# A nanobody interface on an (S)-ureidoglycine aminohydrolase cupin domain

The surface covered by the nanobody consisted mostly of β-strands, together with a short helical segment and loops that included the C-terminal tail. It belonged to an (S)-ureidoglycine aminohydrolase cupin domain-containing protein, and it mixed aromatic side chains with many acidic and a few basic ones.

Target sequence: MSTTKWIDTDEYPLDHEPIEDWQRVDGSAAAGDEDSAARGEPTTAFAQLGTIAGADYGLWEMKAGTMRDVEGEEVFLVIRGTGRIDFDEPALAPIELAPGSLVRLEDGMKTRWYVDEAPLRKLFIAPSD

Starting nanobody sequence: EVQLVESGGGVVQPGGSLRLSCAASGFTFSRHVMYWYRQAAGIERELIASIVGDFYEKYVDSVKGRFTISRDNSENTMYLQMNSLRAEDTGLYYCASARMYGGSVPGNANDYWGQGTLVTVSS

The two are predicted to dock like this:
Amino acid sequence: MSTTKWIDTDEYPLDHEPIEDWQRVDGSAAAGDEDSAARGEPTTAFAQLGTIAGADYGLWEMKAGTMRDVEGEEVFLVIRGTGRIDFDEPALAPIELAPGSLVRLEDGMKTRWYVDEAPLRKLFIAPSD
Amino acid sequence: EVQLVESGGGVVQPGGSLRLSCAASGFTFSRHVMYWYRQAAGIERELIASIVGDFYEKYVDSVKGRFTISRDNSENTMYLQMNSLRAEDTGLYYCASARMYGGSVPGNANDYWGQGTLVTVSS
């Protein structure tokens, strides 16, 4: 028997990959004194789930850590995890992220992501190619 | 349909310059990381330059200071300015692109490739 497409967004498995070199935030290696420990860089994961009315939708997530990014036009809803987005260009107030946060990003925004309670998982909707 | 079409290749003497273009269509150009690869005879294709947005450029050491990648999102075109060309720069030059979602490139693989343009540096 066929059924309509559905998934559990919280449990959907995602395969993680290392962030790209350009996403690394320099200066995050040392926390302070001689006791600074090198932190592992975060990983991210992505799955496109489908397309509707000229928009793609899917899941994205990031493990604990920090990365910089260049955003595209999208709206996203945080499903789980906590963190923060800082906006470097244009300069905007930071956004604190928690489950239920609904955020609109514009094409070309330069950001930094900080994830505390990991993984931070979002459902995104973005224009199709 | 998606197309990436390279142009600007040719024969040039050592020390000369060429400007390659990659015209893109069929996808939202501004949301892709754009790449230049080159392939010399008998060698695997190598990534030589990439550009994210309009500001983050990366180059392999062998071309730093000589090659400049750029893009014009209003023209859906990427460029490679190649100066101080050397015989070892001879090869087939490909443009490629990969779609990003919040800076992530799914699967660490390029989505689209051009057919290549030949650059020959010889006396």

All structures and effects described here came from computational prediction, and none was measured. Each round applied one or more swaps to the current lead, the best-ranked design at that point. Residues are numbered sequentially along each chain, without an antibody numbering scheme.

## CDR2 and its neighbouring loops

Round 1 combined S30→N, Y56→F and Y112→W. In CDR2, Y56 had rested against target W22, while S30 in CDR1 and Y112 in CDR3 had only grazed target D107 and D129, respectively. Predicted binding was weaker. The variant could not be placed reliably on the target, so no contacts were available to explain the loss.

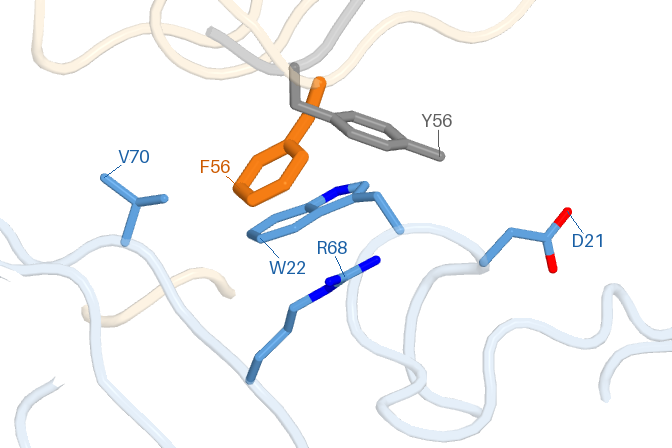
The Y56→F swap beside target D21, W22, R68 and V70, with the old side chain in gray, the new one in orange and target residues in blue. The close-ups each come from a single predicted structure, whose polar contacts are dashed; the text goes by what most predictions agree on, which may be fewer bonds.

Round 2 paired Y56→I, at the same contact with target W22, with G102→A in CDR3, where the glycine had lightly touched target Q23, W60, M67, D69, E71 and E74. The calculation disfavored the pair and gave no dependable pose. Losing a flat ring or restricting a flexible backbone could each have been responsible.

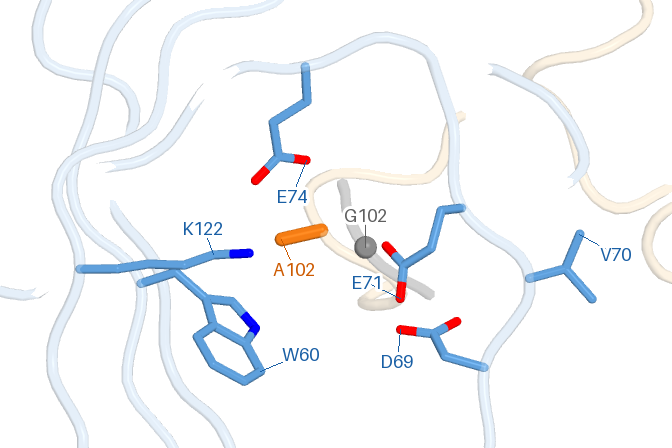
The G102→A swap among target W60, D69, E71, E74 and K122.

Round 3 introduced F27→L, F55→W and R99→K. Binder F27 had lain against target D129, and F55 against target V70 and K110. Binder R99 had formed salt bridges with target D56 and D129 and a hydrogen bond to the P127 backbone. Predicted binding was essentially unchanged, and the swaps were not kept. Binder L27 still met target D129, W55 additionally reached target W22, and K99 lost only the D129 salt bridge. New contacts, including a salt bridge from binder D54 to target K110, may have offset that loss.

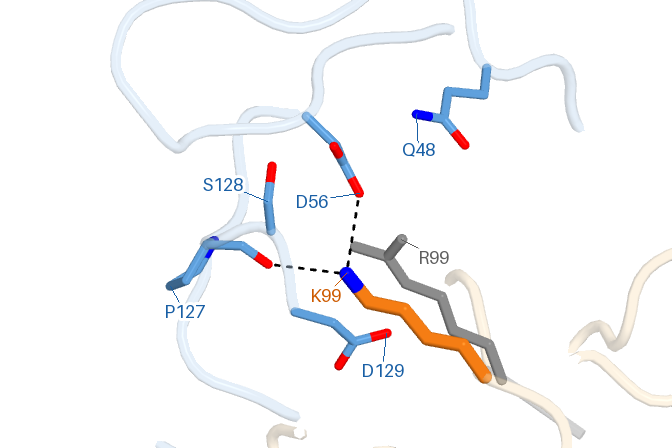
The R99→K swap near target Q48, D56, P127 and D129.

In round 4, F55→Y, R99→N and Y112→L altered the packing against target V70 and K110, the salt bridges to target D56 and D129, and a marginal contact with D129. These swaps were expected to reduce affinity. No trustworthy complex emerged, although a short, neutral asparagine would be unable to preserve arginine's charge pairing.

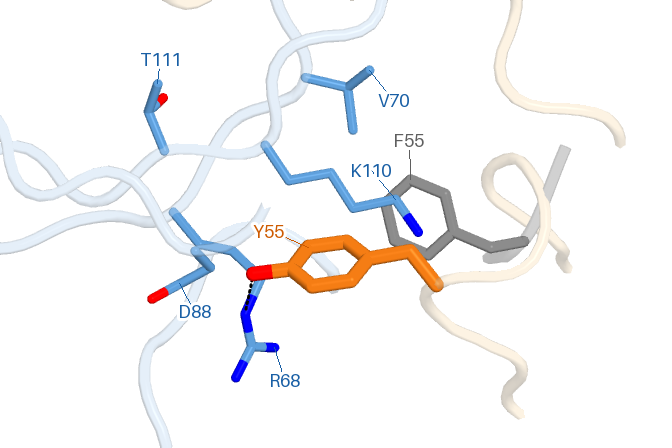
The F55→Y swap beside target R68, V70 and K110.

Round 5 brought together F27→W, G103→E and N108→P. Binder F27 had contacted target D129, the G103 backbone had hydrogen-bonded to target Q23 and D69, and N108 had lacked a steady partner. The combination was predicted to impair binding, and its pose was uncertain. Glutamate may have been repelled by target D69, but the bulkier tryptophan or rigid proline could also have contributed.

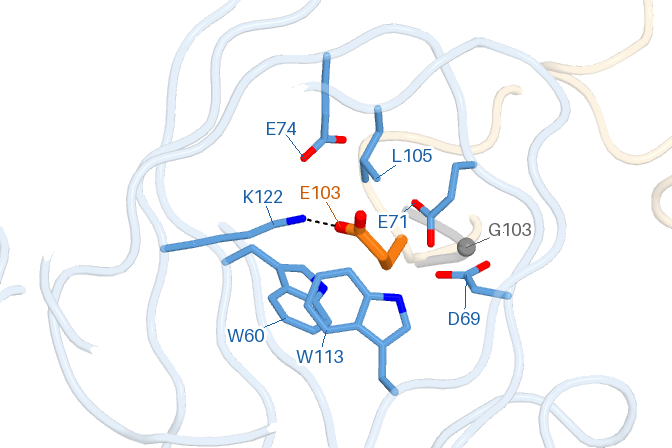
The G103→E swap among target W60, D69, E71, E74 and K122.

Round 6 tested Y56→L, at the contact with target W22, alongside N108→D, at a position without stable contacts. The pair was predicted to weaken binding, so the starting design remained the current lead. Again the binding geometry was unresolved. Both aliphatic replacements of binder Y56 had fared poorly, consistent with a preference for a ring, although neither was tested alone.

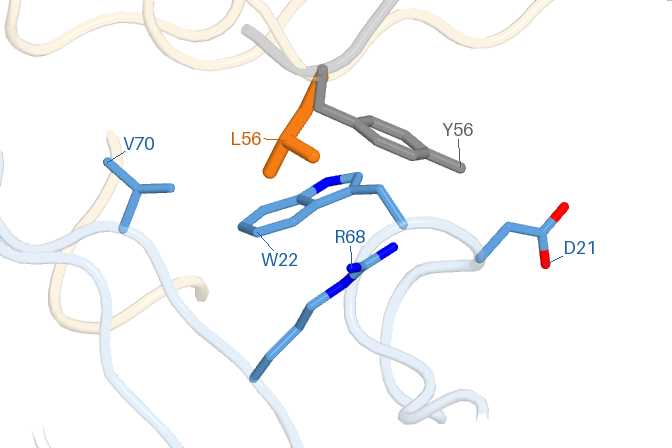
The Y56→L swap beside target D21, W22, R68 and V70.

## CDR1 and the target's tail

Round 7 made the single swap T28→L, where the threonine's backbone had hydrogen-bonded to target D129. Predicted binding was much stronger, and this variant became the current lead. Leucine kept the bond and lay along target P127, S128 and D129. Binder S30 also gained a hydrogen bond to target D107, and R31 bonded to the backbone of target V70 and E71. The larger nonpolar side chain probably covered the tail more fully and helped seat the rest of CDR1.

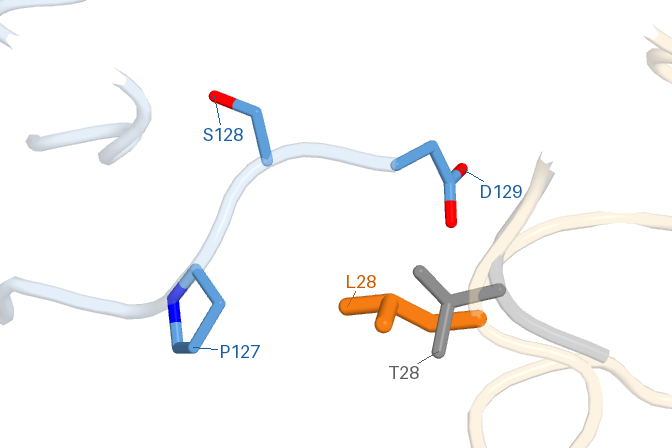
The T28→L swap next to target P127, S128 and D129.

## CDR3 and CDR2 on the strands

Round 8 examined G102→S alone. In the current lead, the glycine backbone had hydrogen-bonded to target Q23. The calculation showed no clear preference, and the swap was set aside. Serine leaned on target W60 and hydrogen-bonded to W60, E74 and K122. Such bonds may only have repaid the cost of stripping water from polar groups.

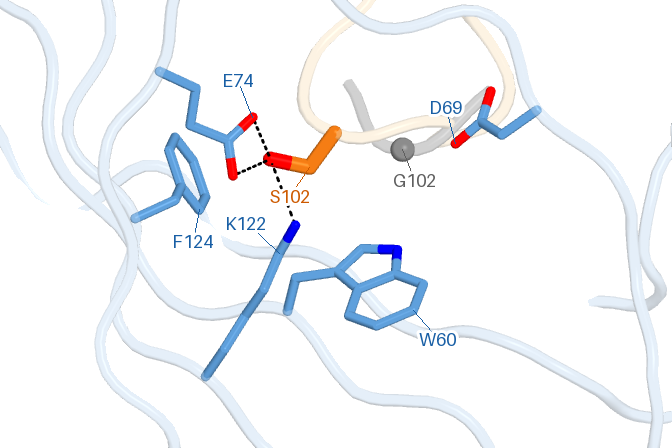
The G102→S swap among target W60, D69, E74, K122 and F124.

Round 9 coupled G102→S with F55→V, replacing the glycine bonded to target Q23 and a phenylalanine that by then rested on target W22. The pair was predicted to improve binding and was carried forward. Binder V55 contacted target K110, while S102 met target W60 and hydrogen-bonded to K122. Binder Y56 extended its packing to target R68 and V70, although R31 lost its bond to V70. Since serine alone had made little difference, the gain probably depended on valine, whose smaller size may have let the adjacent tyrosine settle.

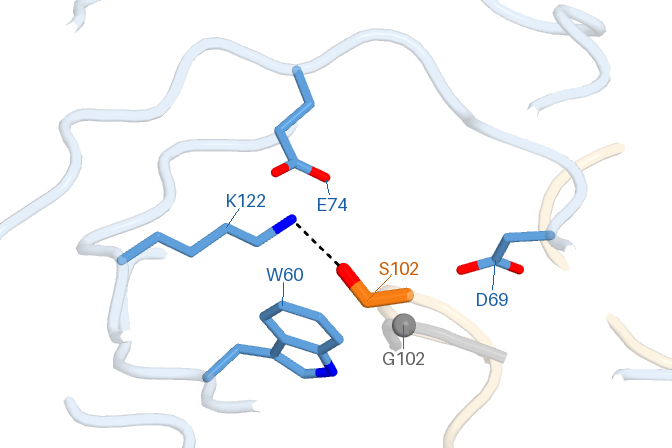
The G102→S swap with target W60, D69, E74 and K122.

Round 10 comprised V55→E, S104→H and N108→H. The valine had packed against target K110, whereas the serine had by then only brushed target T44 and F46, and the asparagine target E17. Together the swaps were expected to enhance affinity, and all three entered the current lead. Binder E55 formed a salt bridge with target K110. Binder H104 spread across target E17, T44, A45 and F46 and hydrogen-bonded to T44, while H108 hydrogen-bonded to target E17. Charge pairing and fuller coverage of the strands were both plausible causes.

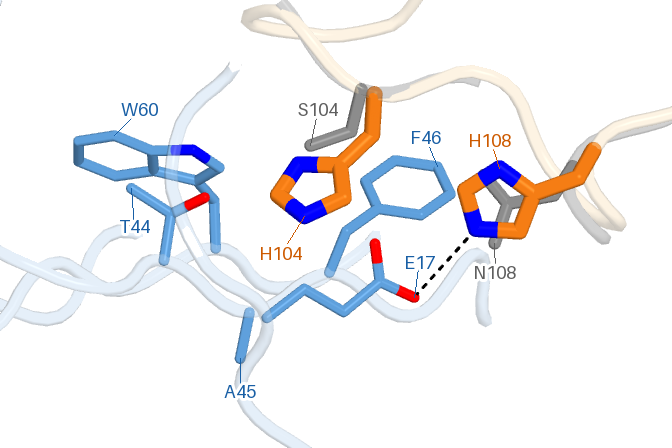
The S104→H and N108→H swaps near target E17, T44, A45 and F46.

Round 11 applied S30→R, H32→N and H104→W. Binder S30 and H32 had hydrogen-bonded to target D107 and D129, respectively, and H104 had covered the patch around target T44. The calculation strongly disfavored this variant. Although R30 formed a salt bridge with target D107, N32 scarcely reached D129, and W104 lost the contact with target A45 and the bond to T44. Binder L28, R31 and H108 also lost contacts, suggesting a poorer fit across both CDR1 and CDR3.

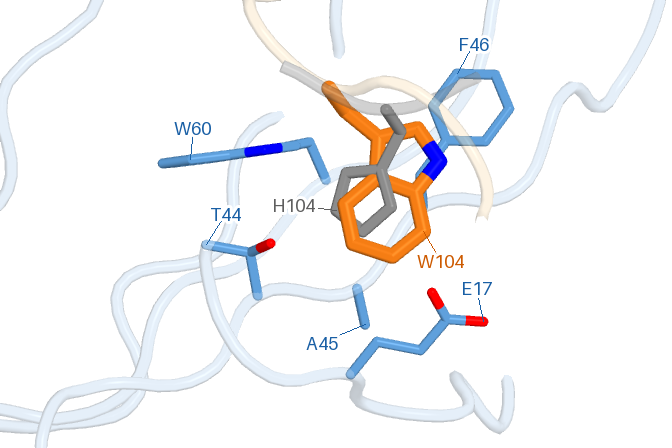
The H104→W swap near target E17, T44, A45 and F46.

Round 12 made the reversion H108→N, at the residue that had hydrogen-bonded to target E17. Expected affinity stayed about level, and histidine was retained. Asparagine found no lasting partner, and binder R31 and H104 lost hydrogen bonds. Meanwhile, binder K58 switched its salt bridge from target D21 to E20, and V105 reached target E20 and W22. The bond to E17 thus appeared dispensable, or replaceable through small rearrangements.

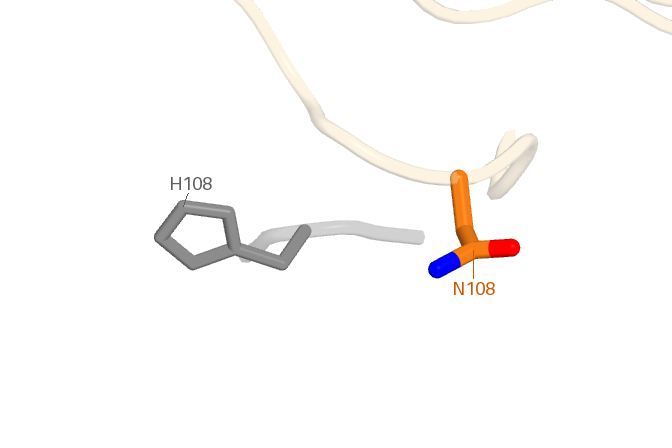
The H108→N swap, with the old binder overlaid on the new pose and no target residue close enough to draw.

Round 13 joined S102→G with H104→T. The serine had engaged target W60 and K122, and the histidine target E17, T44, A45 and F46. Predicted binding hardly shifted, leaving the current lead in place. Both smaller residues made only glancing contacts, so the contacts did not explain this tolerance. Together with round 12, the result pointed indirectly to binder E55 as a contributor in round 10, though that swap was never isolated.

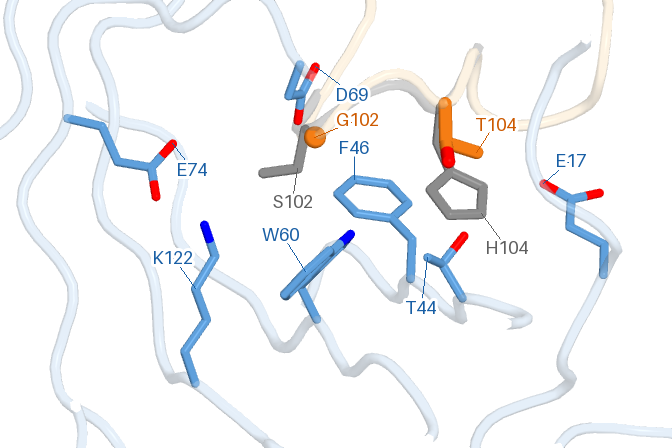
The H104→T and S102→G swaps with target E17, T44, F46, W60 and K122.

## The aromatic patches and the acidic tail

Round 14 combined Y56→F, Y101→N and Y112→A. Binder Y56 had lain against target W22, R68 and V70, and Y112 had skimmed target D129. Binder Y101 had packed against target F46, D56 and F124 while hydrogen-bonding to D56. The swaps were predicted to weaken binding and were dropped. Binder F56 preserved the tyrosine's packing and A112 had no steady contact, but N101 retained only target F46. Binder R99 also lost its salt bridge to target D56, and H104 some of its packing. Removal of the ring at position 101 was the likeliest cause, though an unproven one.

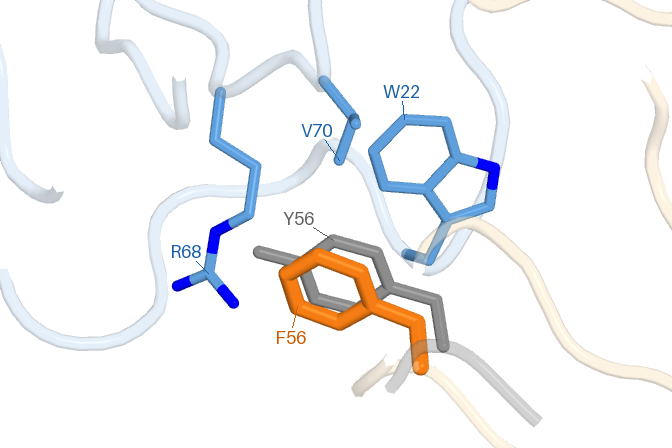
The Y56→F swap beside target W22, R68 and V70.

In round 15, F27→H and S102→W replaced a ring resting on target D129 and a serine contacting target W60 and K122. Predicted binding was far weaker. Binder W102 packed against target F46, W60 and F124, yet H27 made no stable contact, and L28 lost its contact with target S128 and its backbone bond to D129. Either the polar histidine loosened CDR1 directly or, just as plausibly, the bulky tryptophan displaced the nanobody.

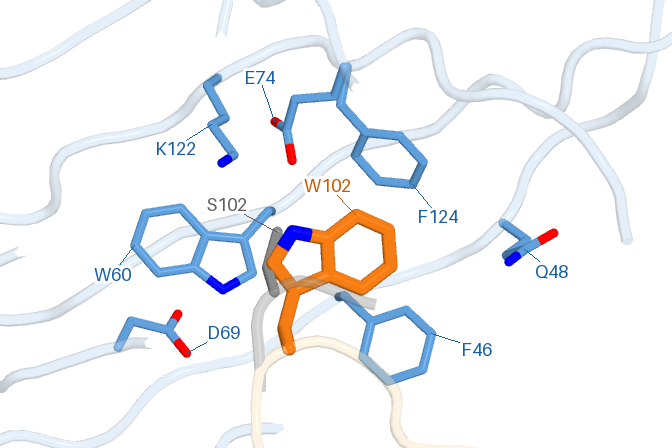
The S102→W swap among target F46, W60, K122 and F124.

Round 16 paired L28→D with G103→L. The leucine had covered target P127, S128 and D129, while the glycine had made faint contact with target E20, W22, Q23 and D69. This pair was expected to reduce affinity sharply and was not adopted. With no reliable pose, the cause remained open: aspartate may have been repelled by the acidic tail, and leucine may have crowded CDR3.

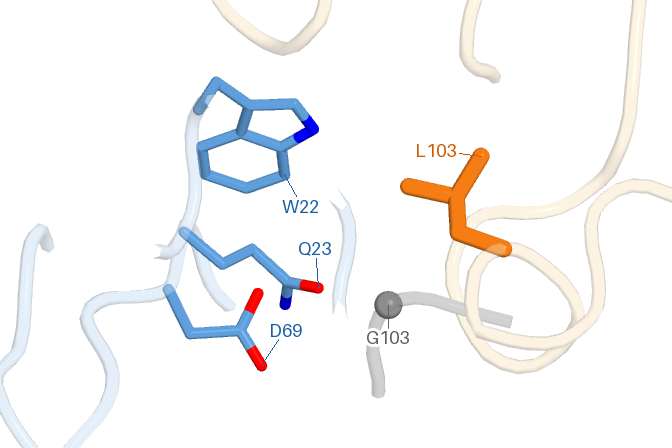
The G103→L swap near target W22, Q23 and D69.

## The interface as a whole

The best-ranked design was the one from round 10, carrying T28→L, F55→E, G102→S, S104→H and N108→H. Its predicted binding was much stronger than that of the starting nanobody, and its interface was modelled with confidence.

Final nanobody sequence: EVQLVESGGGVVQPGGSLRLSCAASGFLFSRHVMYWYRQAAGIERELIASIVGDEYEKYVDSVKGRFTISRDNSENTMYLQMNSLRAEDTGLYYCASARMYSGHVPGHANDYWGQGTLVTVSS

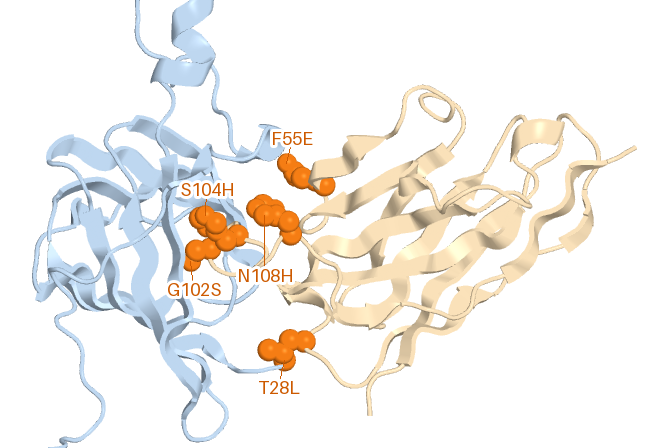
The whole final complex, with the target in pale blue, the binder in pale orange and side chains that differ from the start as orange spheres.

The predictions most clearly favored a nonpolar side chain, here leucine, at binder position 28 against the target's tail, with binder F27 and H32 also meeting target D129. In CDR2, they favored a design with glutamate at position 55, which joined binder D54 in pairing with target K110, and an aromatic ring at 56 against target W22, R68 and V70. In CDR3, the favored designs kept a positive charge at 99 near target D56 and D129, and a tyrosine at 101 against target F46 and F124. These CDR2 and CDR3 preferences rested on combined swaps and were therefore less certain.

Other binder positions were more permissive: glycine or serine served at 102, histidine or threonine at 104, and histidine or asparagine at 108. The calculations disfavored combinations that put an acid at 28, shortened the side chains at 32, 99 or 101 to asparagine, removed the ring at 56, placed tryptophan at 102 or 104, or replaced glycine at 103 with a large residue. Overall, they favored a binder that held the tail closely and matched the target's charges without adding much bulk to the middle of CDR3.